A binder for this site on an AraC family transcriptional regulator from Eubacteriales had a mixed surface to match. Nonpolar and aromatic side chains lay among acidic ones and stretches of loop backbone, so the chemical problem was to cover the greasy parts without stranding polar groups away from water. Every structure and binding outcome described here was predicted by computer, and none was measured.

Target sequence: MEIVDVKRENCPAARLIGKSYAQGPDWGQWWSNGWFGKLEALRSLEFNGDAYIGAVHIVDGAPEYWIGRLFPAGTRAPEGFGYVDIEPQEYAVCYLRDREGSDGFYTMDTHNMCLNELSLRGYKRREDSWCLERYNCPRFTTPDENGDIILDYAIAIEK

Starting nanobody sequence: EVQLVESGGGLVQPGGSLTLSCAASGFTFEIFQMAWYRQAPGKKRELVAMVDRGGSTLYMDSVKGRFTISRDNAKNSVYLQMNSLRAEDTAVYYCAAADTGTSFWAYDYWGQGTLVTVSS

Predicted complex (target, then binder):
Amino acid sequence: MEIVDVKRENCPAARLIGKSYAQGPDWGQWWSNGWFGKLEALRSLEFNGDAYIGAVHIVDGAPEYWIGRLFPAGTRAPEGFGYVDIEPQEYAVCYLRDREGSDGFYTMDTHNMCLNELSLRGYKRREDSWCLERYNCPRFTTPDENGDIILDYAIAIEK
Amino acid sequence: EVQLVESGGGLVQPGGSLTLSCAASGFTFEIFQMAWYRQAPGKKRELVAMVDRGGSTLYMDSVKGRFTISRDNAKNSVYLQMNSLRAEDTAVYYCAAADTGTSFWAYDYWGQGTLVTVSS
């Protein structure tokens, strides 16, 4: 597991449309119910691109996880989906490389490695705010010649 | 049969210290991530601190610098050292555990809790 790049990226006012999870995300549910197709029909923000988003923030002292996509503010959520509105936000995006199938992408050790890198670069994390797993195509979905993929790990920062 | 048993709760004065312990059984402890949560009367359960299988930690702002989470894989135990205790730290403290391969923010197993009361 290594950080191969860190970029500052702005996201305008956004609506995260999808499903929230208190007990951790259920990605299999999305495939079995065809929910990805319903969201793909809507025009997403440039920040989202082709990605699916796993997102977490702290609500009343506890993490709340979302699966979904980022859309322009005011986008109507299709029936059966919820949403949360996110104010304009700057992120430090860590580009994480490891082999396909590694569970290292989802560990607290990797999260803390990213926080340490942000600190070394002088970025201040916005406390209790969003961390996004941006599952981009093709860098996450298509392994390179070494079997490696890249996960975009976006951490909300203060200006 | 996963079991998490908290201990070490009690009455303590403001500014005091207390160590909570959580004994775990029924799973391969060393590959699970562990956390402490707390729930004050009339409030929702909130995260306090987490420790992953490699020993890396994460703390909520309300406890940073005052609380320390640690684990001892040889004893199948996780600890919460609480220093500089305040009245707002009064709560039932819960040990939690999660399997690998899920989000590190989610916890599947919970103990019954141990009460900490901070009062003069």

Residues are numbered sequentially along each chain. In the starting model, the binder's CDR2 loop gathered Met50, Asp52 and Leu58 around Met108 on a target helix. From CDR3, Phe104 lay against target Thr107, Met108 and His111, while Trp105 rested on the target's strand residues Val56 and Pro63. Each step was compared with the parent sequence, meaning the best design up to that point.

Step 1 combined D52N, T57V and L58F, and computed binding went down. Binder Asp52 and Leu58 had both touched target Met108, Asp52 had hydrogen-bonded to the backbone of target Asp109, and the backbone of binder Thr57 had bonded to target Asn112. The variant could not be placed reliably. Removing the charge at 52 or enlarging 58 may have disturbed the fit, but neither was tested alone here.

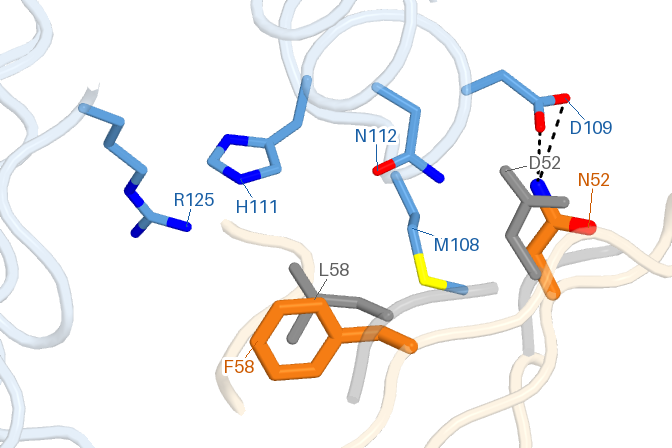
L58F and D52N are shown near target Met108, Asp109, His111 and Asn112, with old side chains in gray, new ones in orange and target residues in blue. Throughout, dashed lines are the polar contacts of just the one model drawn; the description keeps to bonds found in a majority of the models.

Step 2 made M50G, T102Y and F104L, and the variant was predicted to bind more weakly. Binder Met50 and Phe104 had shared target Met108, whereas Thr102 only grazed target Tyr106. No dependable pose emerged. Glycine removes a side chain altogether, so lost nonpolar cover was one plausible cause among the three changes.

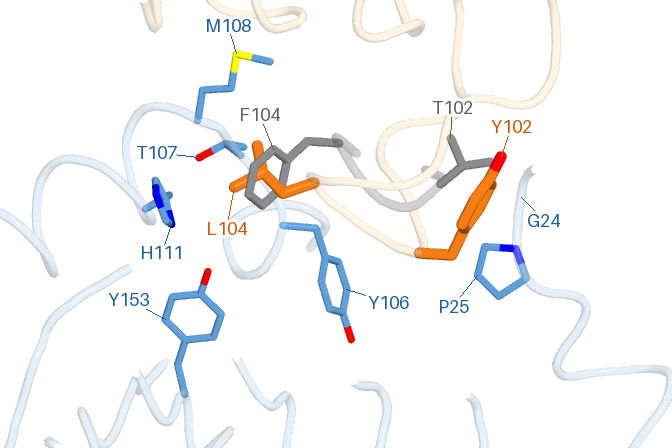
F104L and T102Y appear beside target Tyr106, Thr107, Met108 and His111.

In step 3, T57N gave a design expected to be a stronger binder, and it became the parent sequence. Asparagine kept the hydrogen bond to target Asn112, which used the binder's backbone and so did not require threonine. Elsewhere, binder Lys44 lost its salt bridge to target Asp60, binder Ser103 left target Tyr65, and binder Asp61 approached the like charge of target Asp128. These contacts did not explain the gain.

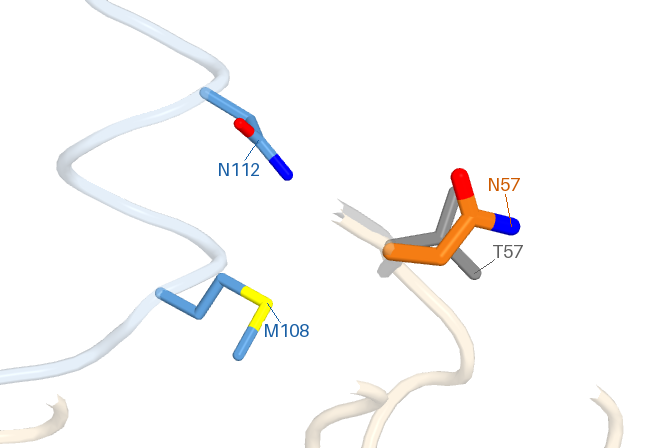
T57N is shown with target Met108 and Asn112.

Step 4 introduced V51F, T102L and S103F, and computed binding fell sharply. Binder Val51 and Thr102 had made only glancing contacts, while Ser103 sat against target Pro25. The variant had no trustworthy pose. All three replacements were larger and nonpolar, so crowding or a change in loop shape was a reasonable guess.

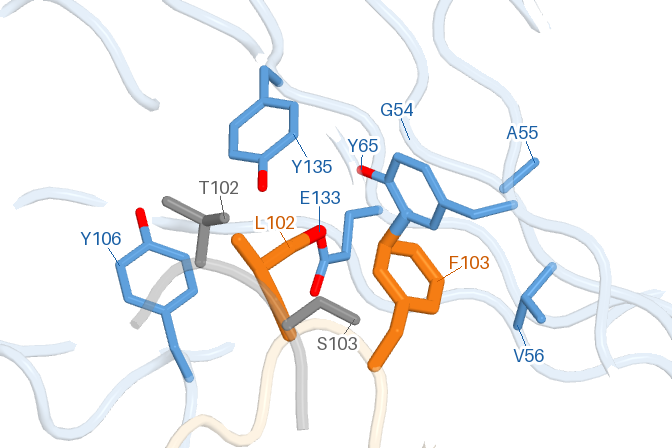
S103F and T102L are drawn with target Val56, Tyr65, Tyr106, Glu133 and Tyr135.

With R53H, D99E and F104I in step 5, the design was predicted to bind far more tightly, and all three substitutions were carried forward. Binder Phe104 had made a backbone hydrogen bond with target Tyr106. Ile104 packed against that residue instead and kept the contacts with target Thr107, Met108 and His111. Binder Arg53 had no stable partner in the parent sequence, and His53 only brushed target Asp103 and Thr107, while position 99 held no lasting contact as either acid.

Nearby, binder Asp52 gained a hydrogen bond to the backbone of target Met108 and was no longer close to the negative charge of target Asp109. A compact, branched isoleucine may have let both loops settle better, although the gain could not be assigned to any one substitution.

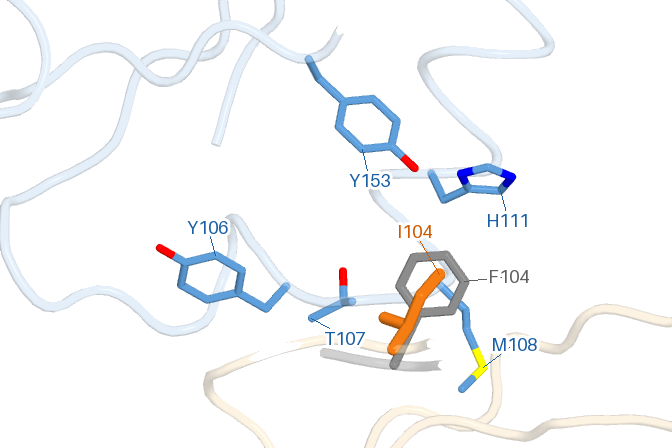
F104I is shown among target Tyr106, Thr107, Met108 and His111.

Step 6, D52I, produced what was expected to be a much weaker binder. Binder Asp52 had hydrogen-bonded to the backbone of target Met108 and Asp109. Backbone NH groups near the start of a helix often lack partners, and a carboxylate suits them well. Isoleucine cannot accept such bonds, which probably mattered, though the variant's own position was uncertain.

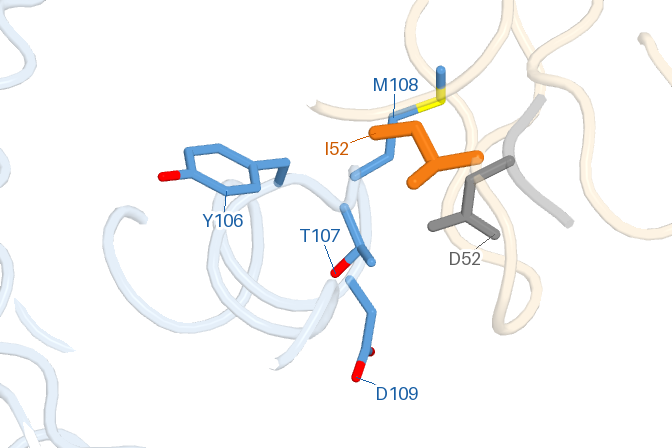
D52I is laid onto the parent's pose beside target Thr107, Met108 and Asp109.

Step 7 brought together S56D, N57S and G101I, and computed binding went down steeply. Binder Ser56 had lain against target Met108 and Asp109, Asn57 had bonded through its backbone to target Asn112, and Gly101 had skimmed target Asp103 and Tyr106. Without a reliable pose, the causes remained inferences: an aspartate at 56 could repel target Asp109, and isoleucine at 101 could restrict the loop.

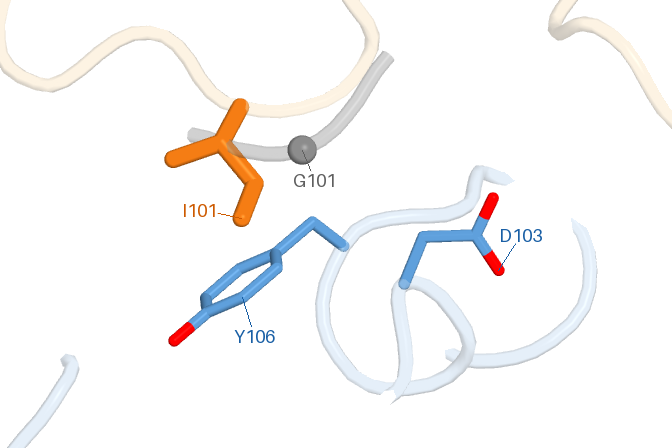
G101I is overlaid on the parent's pose near target Asp103 and Tyr106.

In step 8, I104T was predicted to bind much more weakly. Binder Ile104 had nestled among target Tyr106, Thr107, Met108 and His111, and the threonine variant could not be positioned with confidence. Threonine keeps the branch next to the backbone but is smaller and carries a hydroxyl, suggesting that branching was insufficient without nonpolar bulk.

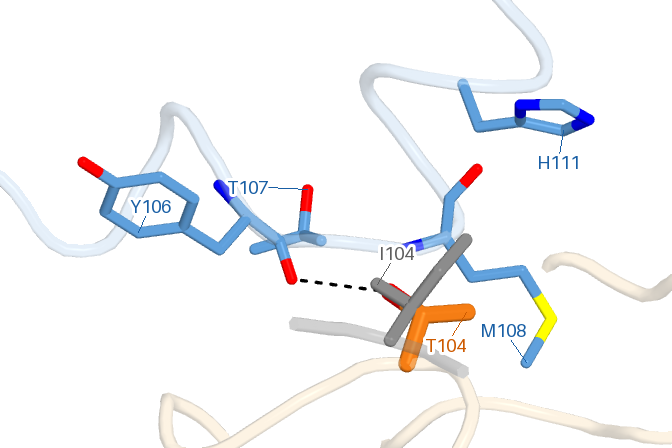
I104T appears with target Tyr106, Thr107, Met108 and His111.

Step 9 made D52G, and computed binding dropped a long way. Binder Gly52 kept only a faint contact with target Met108, and the hydrogen bonds to the backbone of target Met108 and Asp109 were gone. Since both a bulky replacement and a minimal one fared badly, loss of the carboxylate was a likelier explanation than size.

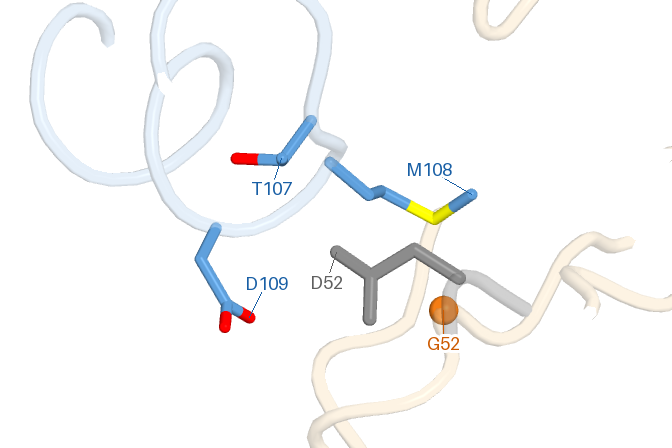
D52G is shown next to target Thr107, Met108 and Asp109.

The G101L variant of step 10 was expected to be a far weaker binder. Binder Gly101 had lightly touched target Asp103 and Tyr106, and leucine merely grazed the latter. So small a change in contacts did not account for the result. Glycine permits backbone angles that other residues resist, and CDR3 may have depended on that freedom.

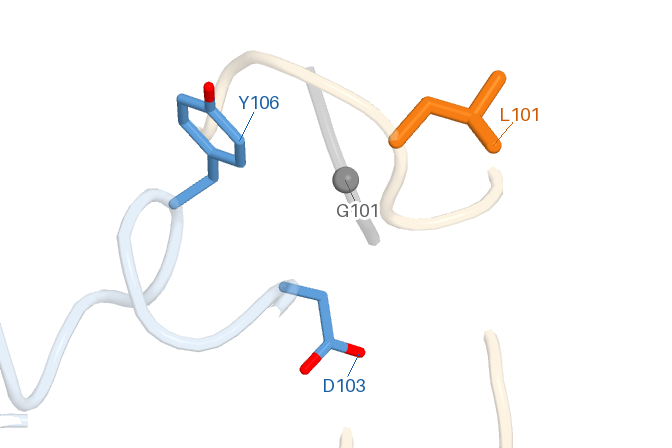
G101L is drawn beside target Asp103 and Tyr106.

Step 11 tested I104L, and the design was predicted to bind far more weakly. The packing of binder Ile104 against target Tyr106, Thr107, Met108 and His111 gave way to an uncertain pose. Leucine has the same atoms as isoleucine but branches one carbon farther out. Together with the threonine result, this suggested that the pocket selected for shape as well as nonpolar character.

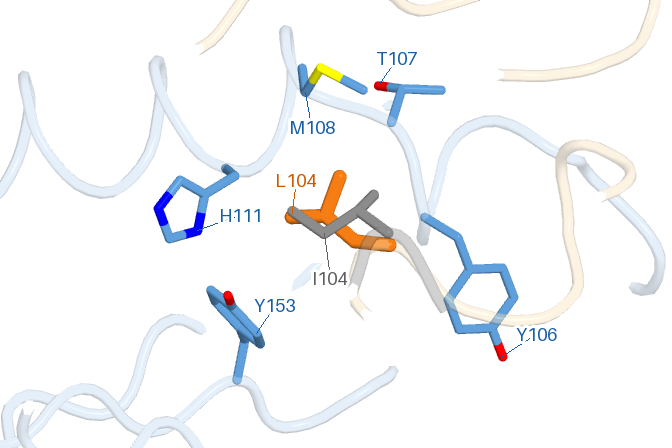
I104L is shown among target Tyr106, Thr107, Met108, His111 and Tyr153.

Step 12 combined T102L, S103F and Y107R, and computed binding went down greatly. Binder Ser103 had rested on target Pro25 and Tyr65, while binder Thr102 and Tyr107 had made only marginal contacts. The new complex could not be modelled reliably. T102L and S103F had also appeared in step 4, which cast suspicion on the pair without isolating either.

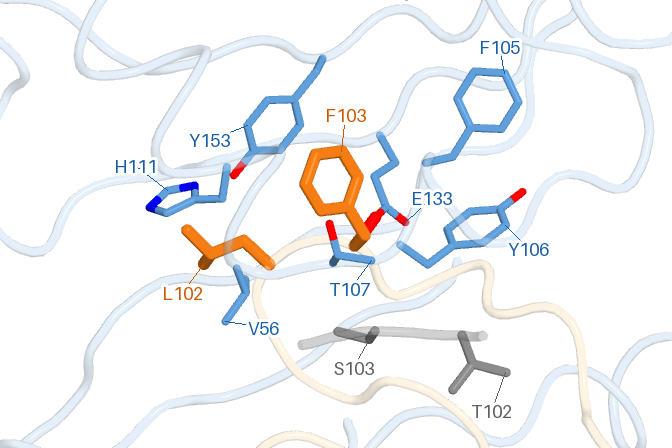
S103F and T102L appear with target Val56, Phe105, Tyr106 and Glu133.

In step 13, M50L, L58Q and D108Q yielded a design expected to be a much weaker binder. Binder Met50 and Leu58 had covered target Met108, with Leu58 also reaching target His111, and binder Asp108 had hydrogen-bonded to the backbone of target Gly24. No convincing pose was found. Poorer nonpolar packing, loss of that bond, or both could have been responsible.

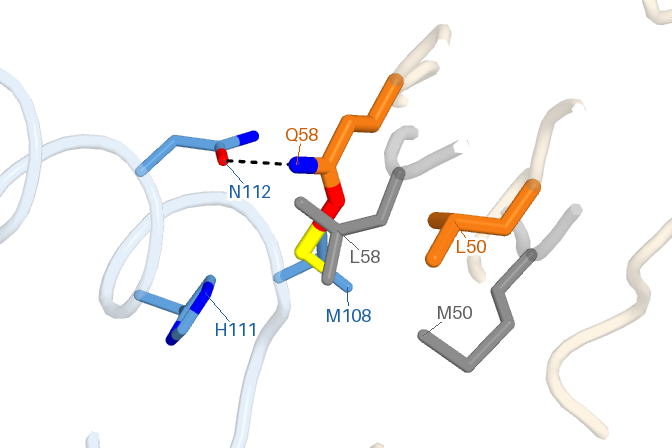
L58Q and M50L are shown near target Met108, His111 and Asn112.

Step 14 made A106R, and computed binding went up, so this variant became the parent sequence. Like alanine, binder Arg106 lay against target Gly24, but it added a hydrogen bond to the backbone of target Pro25. Arginine is long and rich in donors, well suited to reaching a loop carbonyl. Binder Trp105 also gained contact with target Tyr65, and binder Trp110 with target Gln23, suggesting a closer fit along this edge.

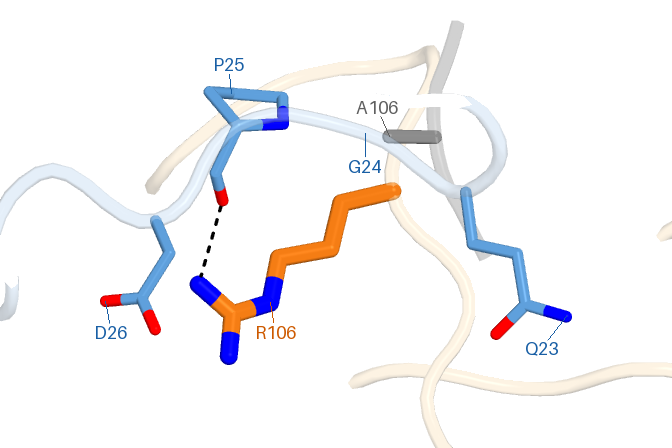
A106R is drawn with target Gln23, Gly24, Pro25 and Asp26.

With Y107G in step 15, the design was predicted to bind much more weakly. Binder Tyr107 had formed a backbone-to-backbone hydrogen bond with target Gln23, and the variant had no dependable pose. Glycine could in principle make the same bond, so the tyrosine side chain may have served to hold the loop in shape.

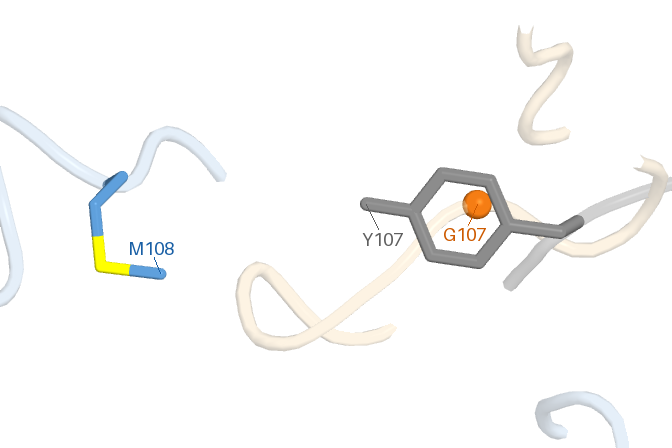
Y107G is shown with target Met108.

Step 16 introduced L58Y, and computed binding fell heavily. Binder Leu58 had packed against both Met108 and His111 of the target, whereas tyrosine retained only His111. The longer, flat ring apparently could not fit against the methionine as leucine had, a reading consistent with step 1, which included L58F.

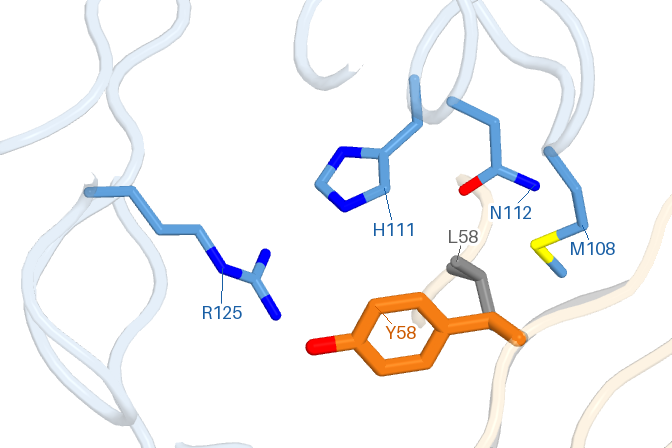
L58Y appears beside target Met108, His111, Asn112 and Arg125.

In step 17, T102I gave a variant expected to be a weaker binder. Both side chains only brushed target Tyr106, but binder Ile104 lost its packing against that residue. The substitution may therefore have acted indirectly, by shifting a neighbour in the loop.

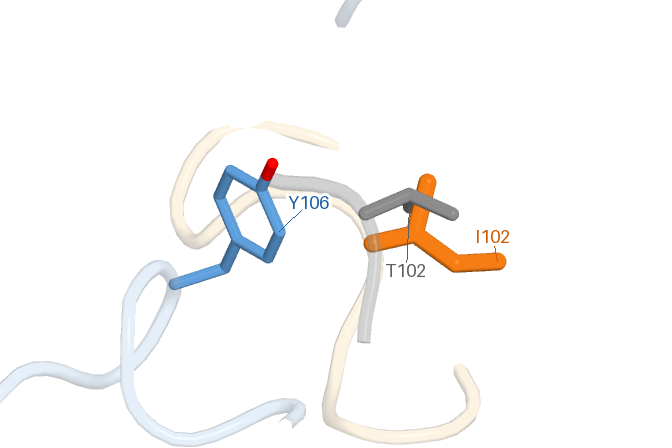
T102I is shown next to target Tyr106.

The best design overall was the parent sequence established in step 14, carrying R53H, T57N, D99E, F104I and A106R. It was predicted to bind far more tightly than the starting nanobody, and its interface was modelled with confidence.

Final sequence: EVQLVESGGGLVQPGGSLTLSCAASGFTFEIFQMAWYRQAPGKKRELVAMVDHGGSNLYMDSVKGRFTISRDNAKNSVYLQMNSLRAEDTAVYYCAAAETGTSIWRYDYWGQGTLVTVSS

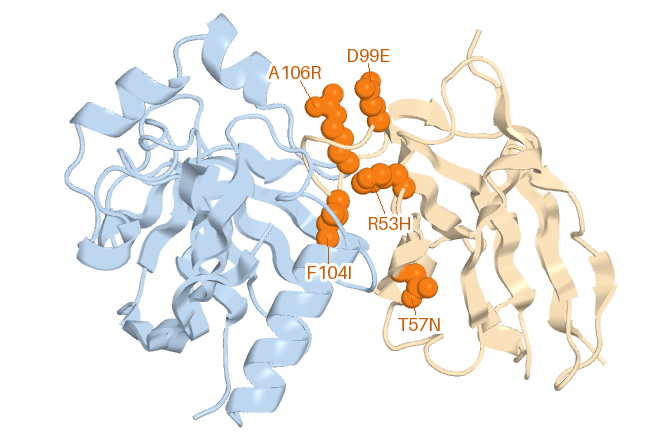
The whole final complex is shown with the target in pale blue, the binder in pale orange and the side chains that differ from the start as orange spheres.

Taken together, the predictions favored a binder built around target Met108 and His111. On the binder, this meant isoleucine at 104 for its nonpolar, branched shape, leucine at 58 and methionine at 50 to cover the target methionine, and aspartate at 52 to accept hydrogen bonds from the helix backbone. A second group of contacts used binder Trp105 on target Val56, Pro63 and Tyr65, with the long donor Arg106 and the backbone of Tyr107 engaging the target loop from Gln23 to Pro25. Asparagine was preferred to threonine at binder position 57, for reasons the contacts left unclear.

The predictions disfavored removing the binder's carboxylate at 52, placing leucine or threonine at 104, putting an aromatic ring at 58, or reducing Tyr107 to glycine. They also ran against added nonpolar bulk at binder positions 101 to 103, where the small residues glycine, threonine and serine remained the favored choices.